# Substitutions in a nanobody against a ChlI/MoxR AAA lid domain

Target, a ChlI/MoxR AAA lid domain-containing protein from Acidobacteriota: MQQGFEARDIDSMGLTTLPPDLLAQAQAEVKSVKVEPALFQYIVQIARRTRDWPSLSLGASPRAAISLMVIVRAMAAMDARDYIIPDDVKTAALPVLRHRVVLKPEADLEGLTSDLIISDILKAVEVPK

Starting nanobody, numbered sequentially rather than by antibody convention: DVQLVESGGGLVQPGGSLRLSCAASGDISDIKEEGWYRQAPGKQRELVATIILGEITEYADSVKGRFTISRDNAKNTVYLQMNSLRPEDTAVYYCNAYHLTIGLIPIDYWGQGTLVTVSS

Computed backbone of the complex, before any changes:
């Protein structure tokens, strides 16, 4: 079965470890992605709005904004871009934030979910030009 | 590894001021947030102030308007200017640096703490 192993890429083998030089190169590429100040503020404002949203008893900490920043840079790099766009933030916000907020009991009983609430927050925060 | 060295704690009268310093050294390239936490006797450690990506500051409600966090990028040093100090500000103050790589494995680095006593 040596032919099968040679035809497989790292992802198909289920490995989580990359060669050190490839990992360093990928990290450098992600770090080089530019984030305009307006988009940085947009990311921070989304996280801030989770902390004062009526349906949430606990909002996302400032560290959620940091995680969102890292992920959107990675998304841009994977799309061969050296800059982020507002759609990157909108796409990443759900998976990043859904486990970092806590619903009020009455919101939970009414059938609201983290995803629904985060989607409403994204609609409420002004998207930079 | 990252090393954090704190200084500036001490005894001060109510209404007084102190400036805490936290110098960071070592592998600091992936530090995403720096900040100050405090712990009073018998209480949980609480956030005081942070600076995110060297630019955006956040403060606990109890210190807004009295405390200011800032950063000297050339010295890799974070400061906490504490004005209008109150007895309830008495605590051990800890410097924190938050390291996050592409793998999203978070690492918190902590200083040893510096005692601030506001004596009535």
């Amino acid at each position: 079965m040596q032919q099968g192993f040679e035809a497989r890429d790292i992802d198909s083998m289920g490995l989580t470890t990359l060669p050190p030089d490839l990992l360093a190169q990928a990290q450098a590429e992600v770090k080089s992605v530019k984030v305009e100040p307006a988009l940085f503020q947009y990311i921070v404002q989304i996280a801030r709005r989770t902390r004062d949203w009526p349906s949430l008893s606990l909002g996302a900490s400032p560290r959620a904004a940091i995680s969102l920043m890292v992920i959107v840079r990675a998304m841009a790099a994977m799309d061969a871009r050296d800059y982020i766009i507002p759609d990157d933030v909108k796409t990443a916000a759900l998976p990043v934030l859904r486990h970092r907020v806590v619903l009020k009991p009455e919101a939970d009983l009414e059938g609201l979910t983290s995803d629904l609430i985060i989607s409403d927050i994204l609609k409420a925060v002004e998207v930079p030009k | 590894d990252v090393q954090l060295v704190e200084s500036g704690g001490g005894l001060v009268q109510p209404g007084g001021s102190l400036r805490l310093s936290c110098a960071a050294s070592g592998d600091i390239s992936d530090i995403k947030e720096e900040g100050w936490y405090r712990q009073a006797p018998g209480k949980q450690r609480e956030l005081v102030a942070t600076i995110i990506l060297g630019e955006i500051t956040e403060y606990a409600d109890s210190v807004k308007g009295r405390f200011t966090i800032s950063r000297d990028n050339a010295k890799n040093t974070v400061y906490l200017q504490m004005n209008s100090l109150r007895p309830e500000d008495t605590a051990v103050y800890y410097c924190n640096a938050y390291h996050l790589t592409i793998g999203l494995i978070p690492i918190d680095y902590w200083g040893q703490g510096t005692l601030v006593t506001v004596s009535s």

All structures and outcomes here are computed predictions, untested by experiment.

## P106D

True or false: the P106D candidate is predicted to bind less tightly than the starting design. False; predicted binding is roughly equal. Neither proline nor aspartate at this CDR3 position makes steady target contact, which probably explains the tolerance. The starting design remains the parent.

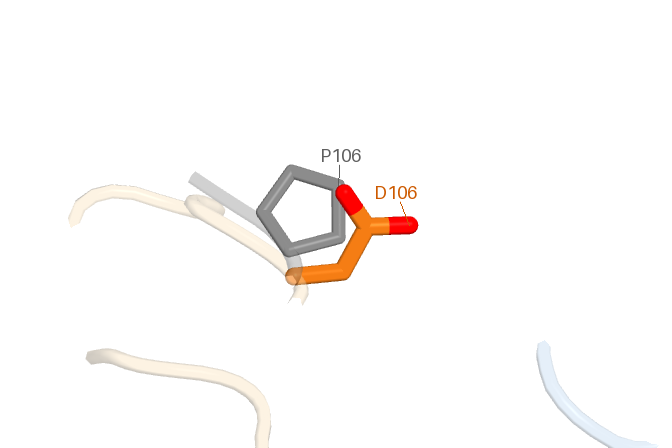
P106D, with no target residue near enough to draw; close-ups show old side chains gray, new ones orange and target residues blue. Only one of the repeated predictions is pictured each time, with dashes for its possible hydrogen bonds; the discussion ignores those that don't recur across predictions.

## E58Y+Y98V

Does E58Y+Y98V make a better or a worse predicted binder? A worse one, and it is dropped. In the parent, CDR2's E58 forms salt bridges with target R48 and R51, while CDR3's Y98 rests against target R63 and I66. The candidate cannot be placed reliably, and either the lost charge or the lost ring could be responsible.

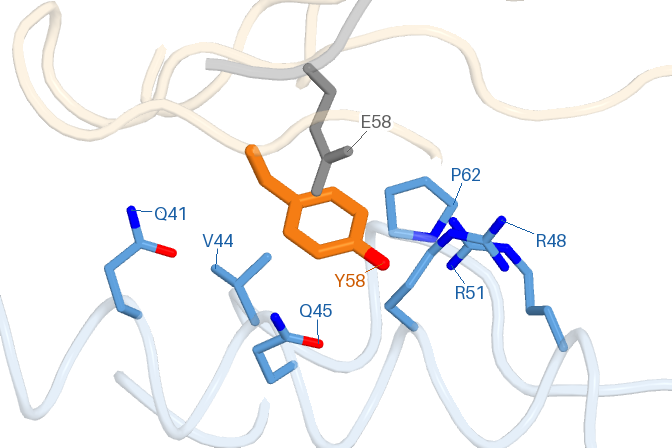
E58Y with target V44, R48, R51 and P62.

## T101N

Is the target expected to be bound less tightly after T101N? No, more tightly. This CDR3 threonine only grazes target V70, whereas asparagine lies against target Q27, and neighboring binder I102 gains a backbone hydrogen bond to Q27. That polar anchoring may outweigh binder L104's lost contacts with target V70 and I71. T101N is kept.

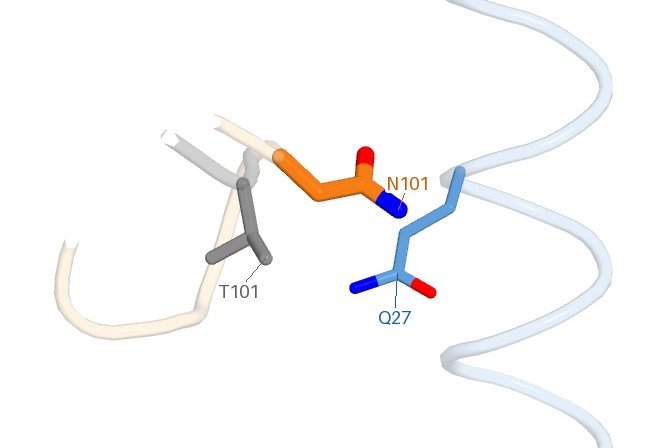
T101N with target Q27.

## I52D

Say whether I52D hurts or helps predicted binding. It hurts badly and is discarded. CDR2's I52 sits against target I66, and with aspartate no dependable pose emerges. Pressing a charge against a hydrophobic side chain probably costs hydration without offering a partner in return.

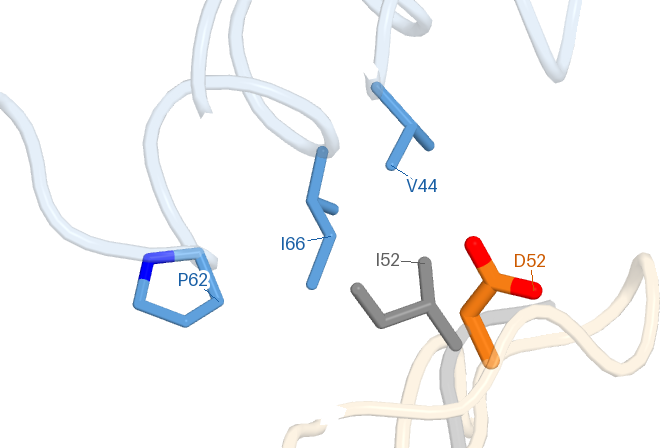
I52D, overlaid on the earlier design's pose, with target V44, P62 and I66.

## Y98T

True or false: Y98T weakens predicted binding. True, and by a lot, so the parent stands. The binder's tyrosine covers target R63 and I66, while the threonine candidate has no trustworthy pose. A short side chain probably cannot replace the ring's broad surface in this arrangement.

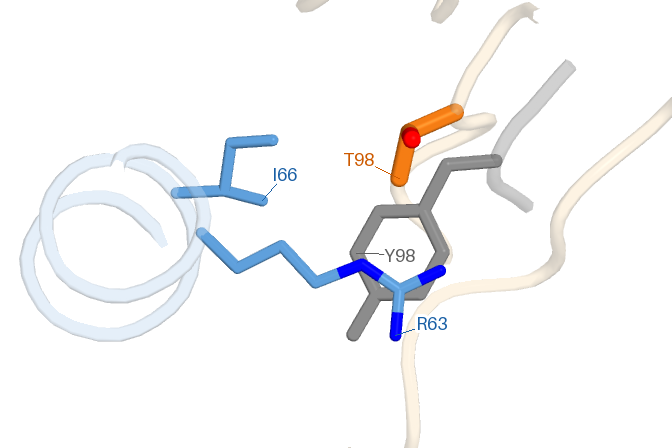
Y98T with target R63 and I66.

## L100V

Would you expect a better or a worse binder from L100V? A better one, by prediction. In CDR3, leucine touches target I66 and V70; valine keeps only I66. Meanwhile, binder E33 gains packing against target R63, and binder L53 against I66. The smaller side chain may let these neighbors settle closer. L100V carries forward.

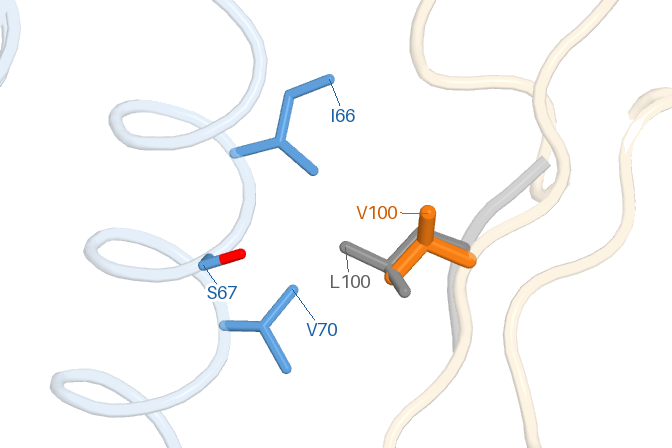
L100V with target I66, S67 and V70.

## H99D+G103L

Will the model bind the target less tightly after H99D+G103L? No, more tightly. CDR3 position 99 has no steady contact before or after. Binder G103 only brushes target L23, but leucine packs against it, and binder I102 joins in. Added hydrophobic contact is a plausible reason, though neither substitution is tried alone. Both enter the parent.

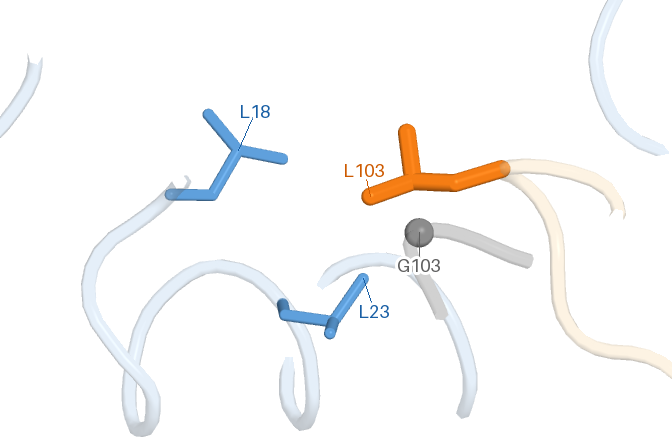
G103L with target L18 and L23.

## K32D

Does K32D hurt or help predicted binding? It hurts greatly and is rejected. CDR1's lysine lies along target I66 and V70. Aspartate keeps I66, loses V70 and forms a salt bridge with target K31, as does binder D99. However, binder D30 loses its own bridge to K31, and binder I52 leaves I66. In this parent, the new charge pairs apparently fail to repay those losses.

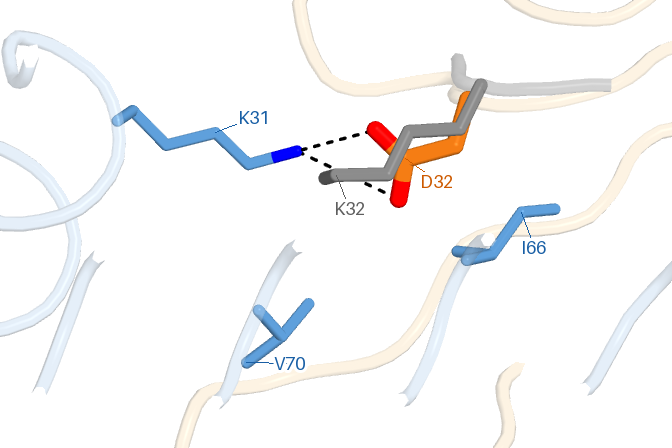
K32D with target K31, I66 and V70.

## L53F+I56M+N96Y+D108E

True or false: L53F+I56M+N96Y+D108E is predicted to loosen binding. True, severely, and none is kept. In CDR2, F53 adds target V44, A65 and I66 to leucine's contacts with F40 and M69, while M56 trades target F40 for R48 and P62. In CDR3, N96's hydrogen bond and D108's salt bridge to target R63 both disappear. Those losses may outweigh the extra packing, but the effects cannot be separated.

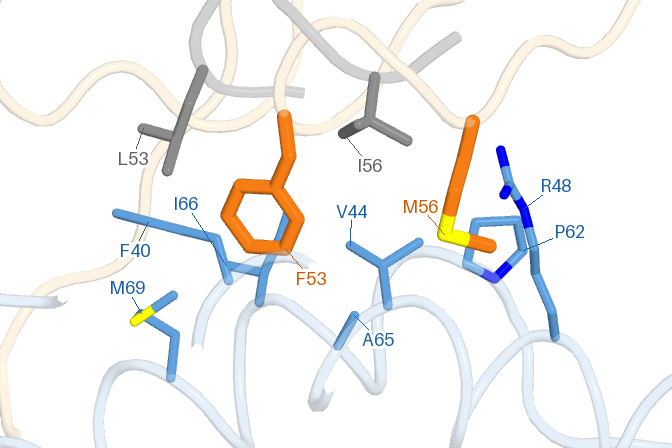
L53F and I56M with target F40, V44, R48, P62, A65, I66 and M69.

## Y98K

Is the Y98K candidate a better or a worse predicted binder? Far worse, so it is set aside. Tyrosine's contacts with target R63 and I66 give way to a lysine with no steady partner. The pose shifts, and binder D30 loses its salt bridge to target K31. As with threonine, this parent seems to miss the ring.

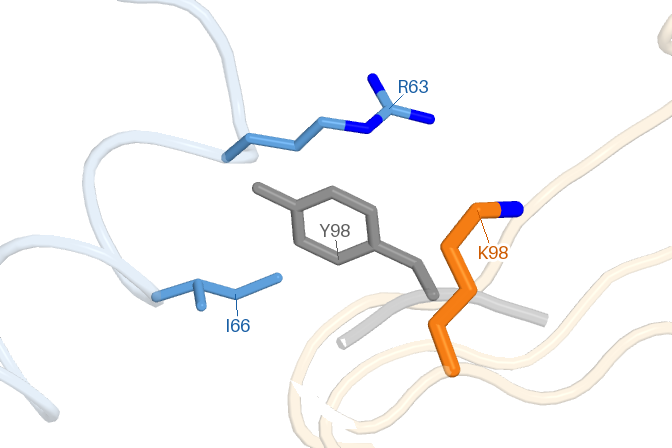
Y98K with target R63 and I66.

## K32E+N96H+Y98D+L104H

Is a weaker hold on the target predicted after K32E+N96H+Y98D+L104H? Yes, much weaker, and the parent stays. The replaced binder residues together touch target R63, I66, S67, V70 and I71, and the candidate finds no convincing pose. Putting polar or charged groups against this partly hydrophobic helix may be costly, but no single substitution can be blamed.

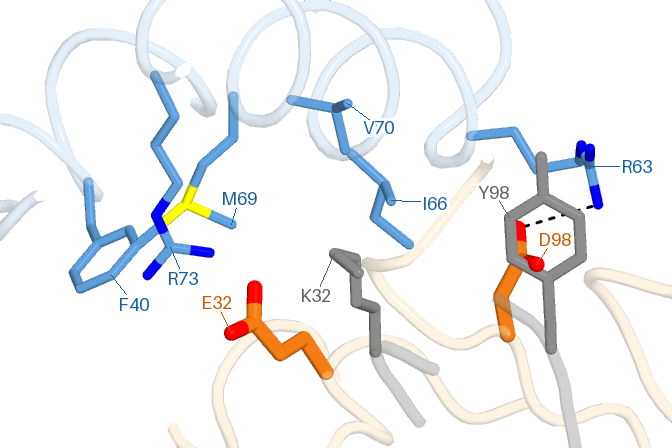
K32E and Y98D with target F40, R63, I66, M69, V70 and R73.

## I31F

Say whether I31F helps or hurts binding in the model. It hurts considerably and is dropped. Neither side chain at this CDR1 position steadily touches the target. Binder K32 loses target V70 and binder I52 loses target F40, which hints at an indirect effect, but the contacts do not explain so large a decline.

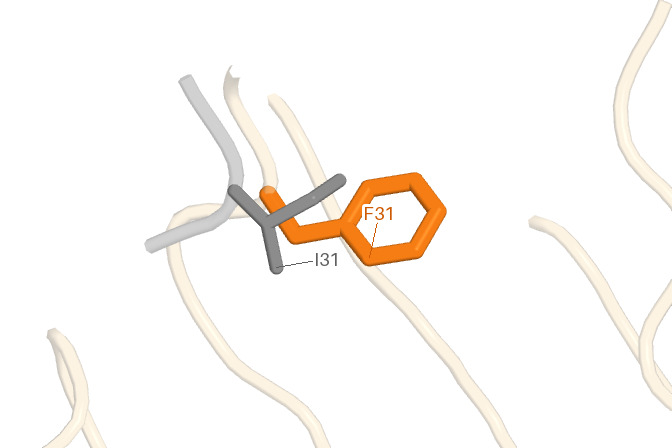
I31F, with no target residue near enough to draw.

## L104F

True or false: L104F lowers predicted affinity. True, so leucine stays. CDR3's L104 touches target S67 and I71; phenylalanine keeps both and adds V70. The extra contact does not explain the result, though a rigid ring may fit this spot less comfortably.

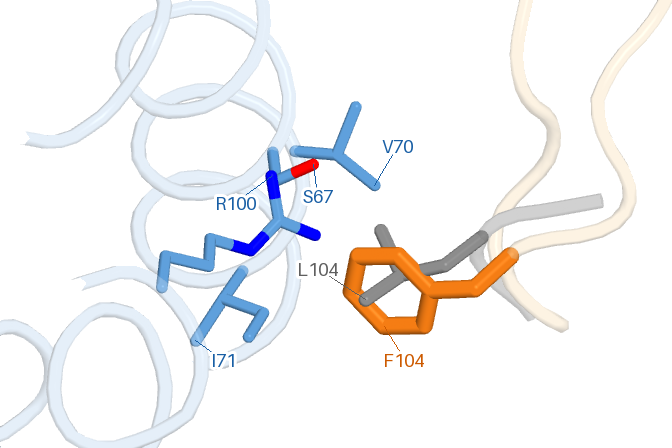
L104F with target S67, V70, I71 and R100.

## L104Y

Can you judge whether L104Y gives a better or a worse predicted binder? A far worse one, also rejected. Where leucine rests on target S67 and I71, tyrosine leaves the binder without a reliable pose. Both aromatic replacements suggest limited room, and the hydroxyl may add a burial cost.

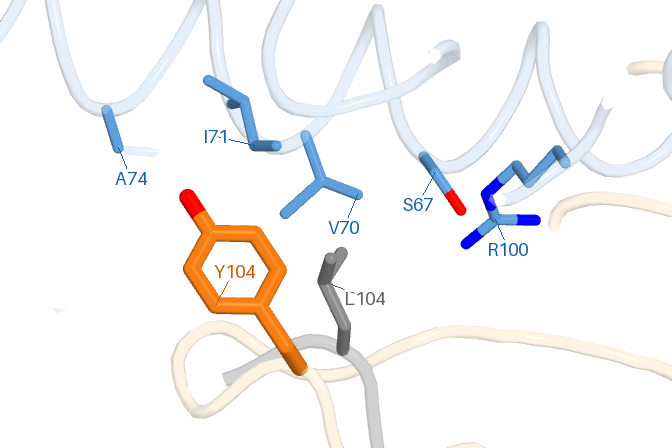
L104Y with target S67, V70, I71, A74 and R100.

## I31F+K32D+E55V+Y98K

Will predicted binding be looser after I31F+K32D+E55V+Y98K? No, tighter, and all four are kept, although I31F, K32D and Y98K each do badly alone on the same parent.

The pose shifts. CDR2's E55 scarcely reaches target F40, but V55 nestles against F40 and V44 and makes a backbone hydrogen bond to target R48. Binder F31 and K98 have no steady contacts, and D32 keeps target I66 but loses V70. Valine's fit on the hydrophobic patch may support an arrangement that no longer needs Y98. E55V is never tried alone, however, so the gain belongs to the combination.

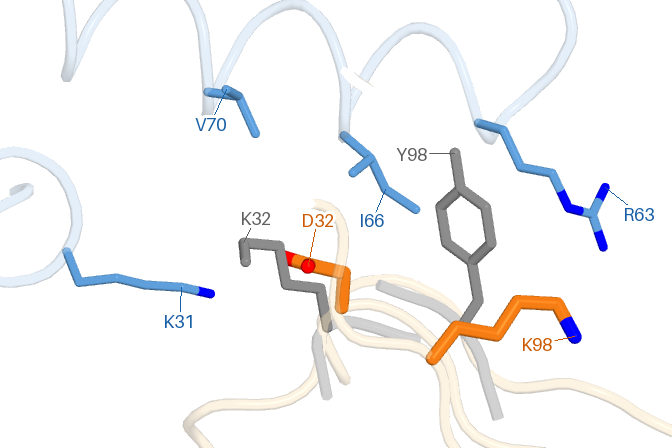
K32D and Y98K with target K31, R63, I66 and V70.

## I52M+D99N+V100T+N101Q

Does I52M+D99N+V100T+N101Q help or hurt predicted binding? It hurts sharply and is discarded. Binder M52 retains isoleucine's contacts with target P62, R63 and I66, and Q101 gains I66 and V70. But N99 lacks the salt bridge the parent's D99 now makes with target K31, and T100 only skims I66. The pose moves, pulling binder I102 off target L23, A26 and Q27. Any of these losses could contribute.

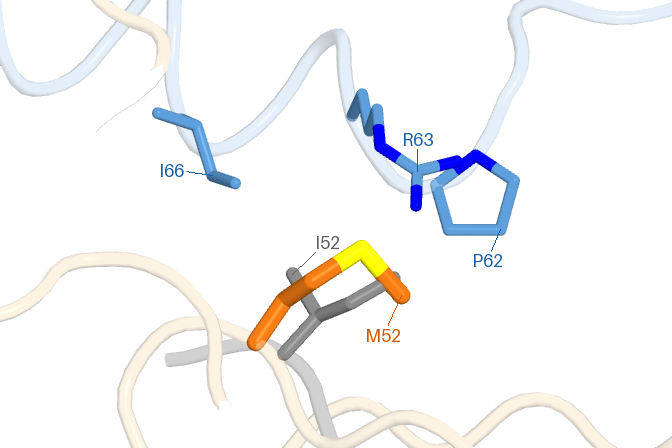
I52M with target P62, R63 and I66.

## I102G

True or false: the I102G candidate is expected to bind less tightly than the parent. True, far less tightly, so isoleucine stays. CDR3's I102 fits against target L23, A26, Q27 and V30, with a backbone hydrogen bond to Q27. Glycine loses all of this and merely grazes target V70. Removing the side chain probably both strips away an anchor and loosens the loop.

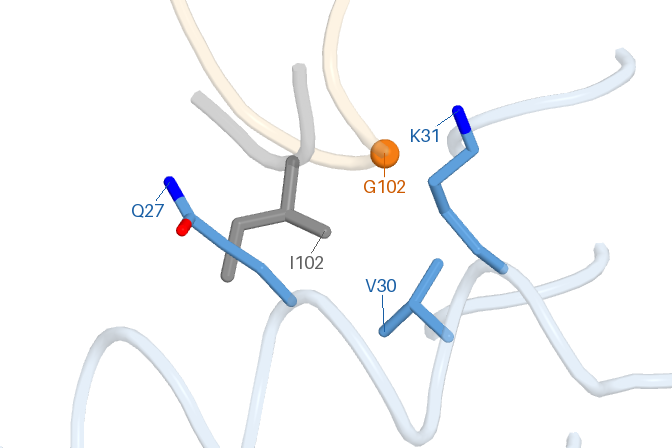
I102G with target Q27, V30 and K31, the old binder overlaid on the new pose.

## What the predictions favor

The best design carries I31F+K32D+E55V+Y98K+H99D+L100V+T101N+G103L. It has a confidently modelled interface and is predicted to bind far better than the start.

Its sequence: DVQLVESGGGLVQPGGSLRLSCAASGDISDFDEEGWYRQAPGKQRELVATIILGVITEYADSVKGRFTISRDNAKNTVYLQMNSLRPEDTAVYYCNAKDVNILLIPIDYWGQGTLVTVSS

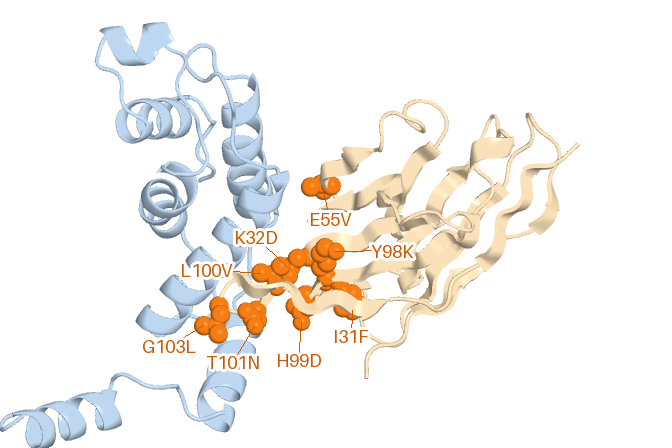
The final complex, with the target pale blue, the binder pale orange and side chains changed from the start as orange spheres.

The predictions favor aliphatic side chains on two target surfaces. Binder I52, L53, V55, I56 and V100 cover the patch formed by target F40, V44, P62, A65 and I66. Binder I102 grips the helix bearing target L23, A26, Q27 and V30. Valine is preferred to leucine at binder position 100, asparagine to threonine at 101, and leucine to aromatic rings at 104, beside target S67 and V70.

Acidic residues suit the basic sites around these surfaces: binder E33 and E58 pair with target R63, and binder D99 with target K31. Backbone hydrogen bonds to target Q27, K31 and R48 complete the interface.

The models disfavor aspartate at binder position 52, glycine at 102, and combinations that give up polar contacts to target R63 or K31 without a suitable replacement. I31F, K32D and Y98K are disfavored individually and succeed only together with E55V, so each substitution needs judging in the pose and sequence that surround it.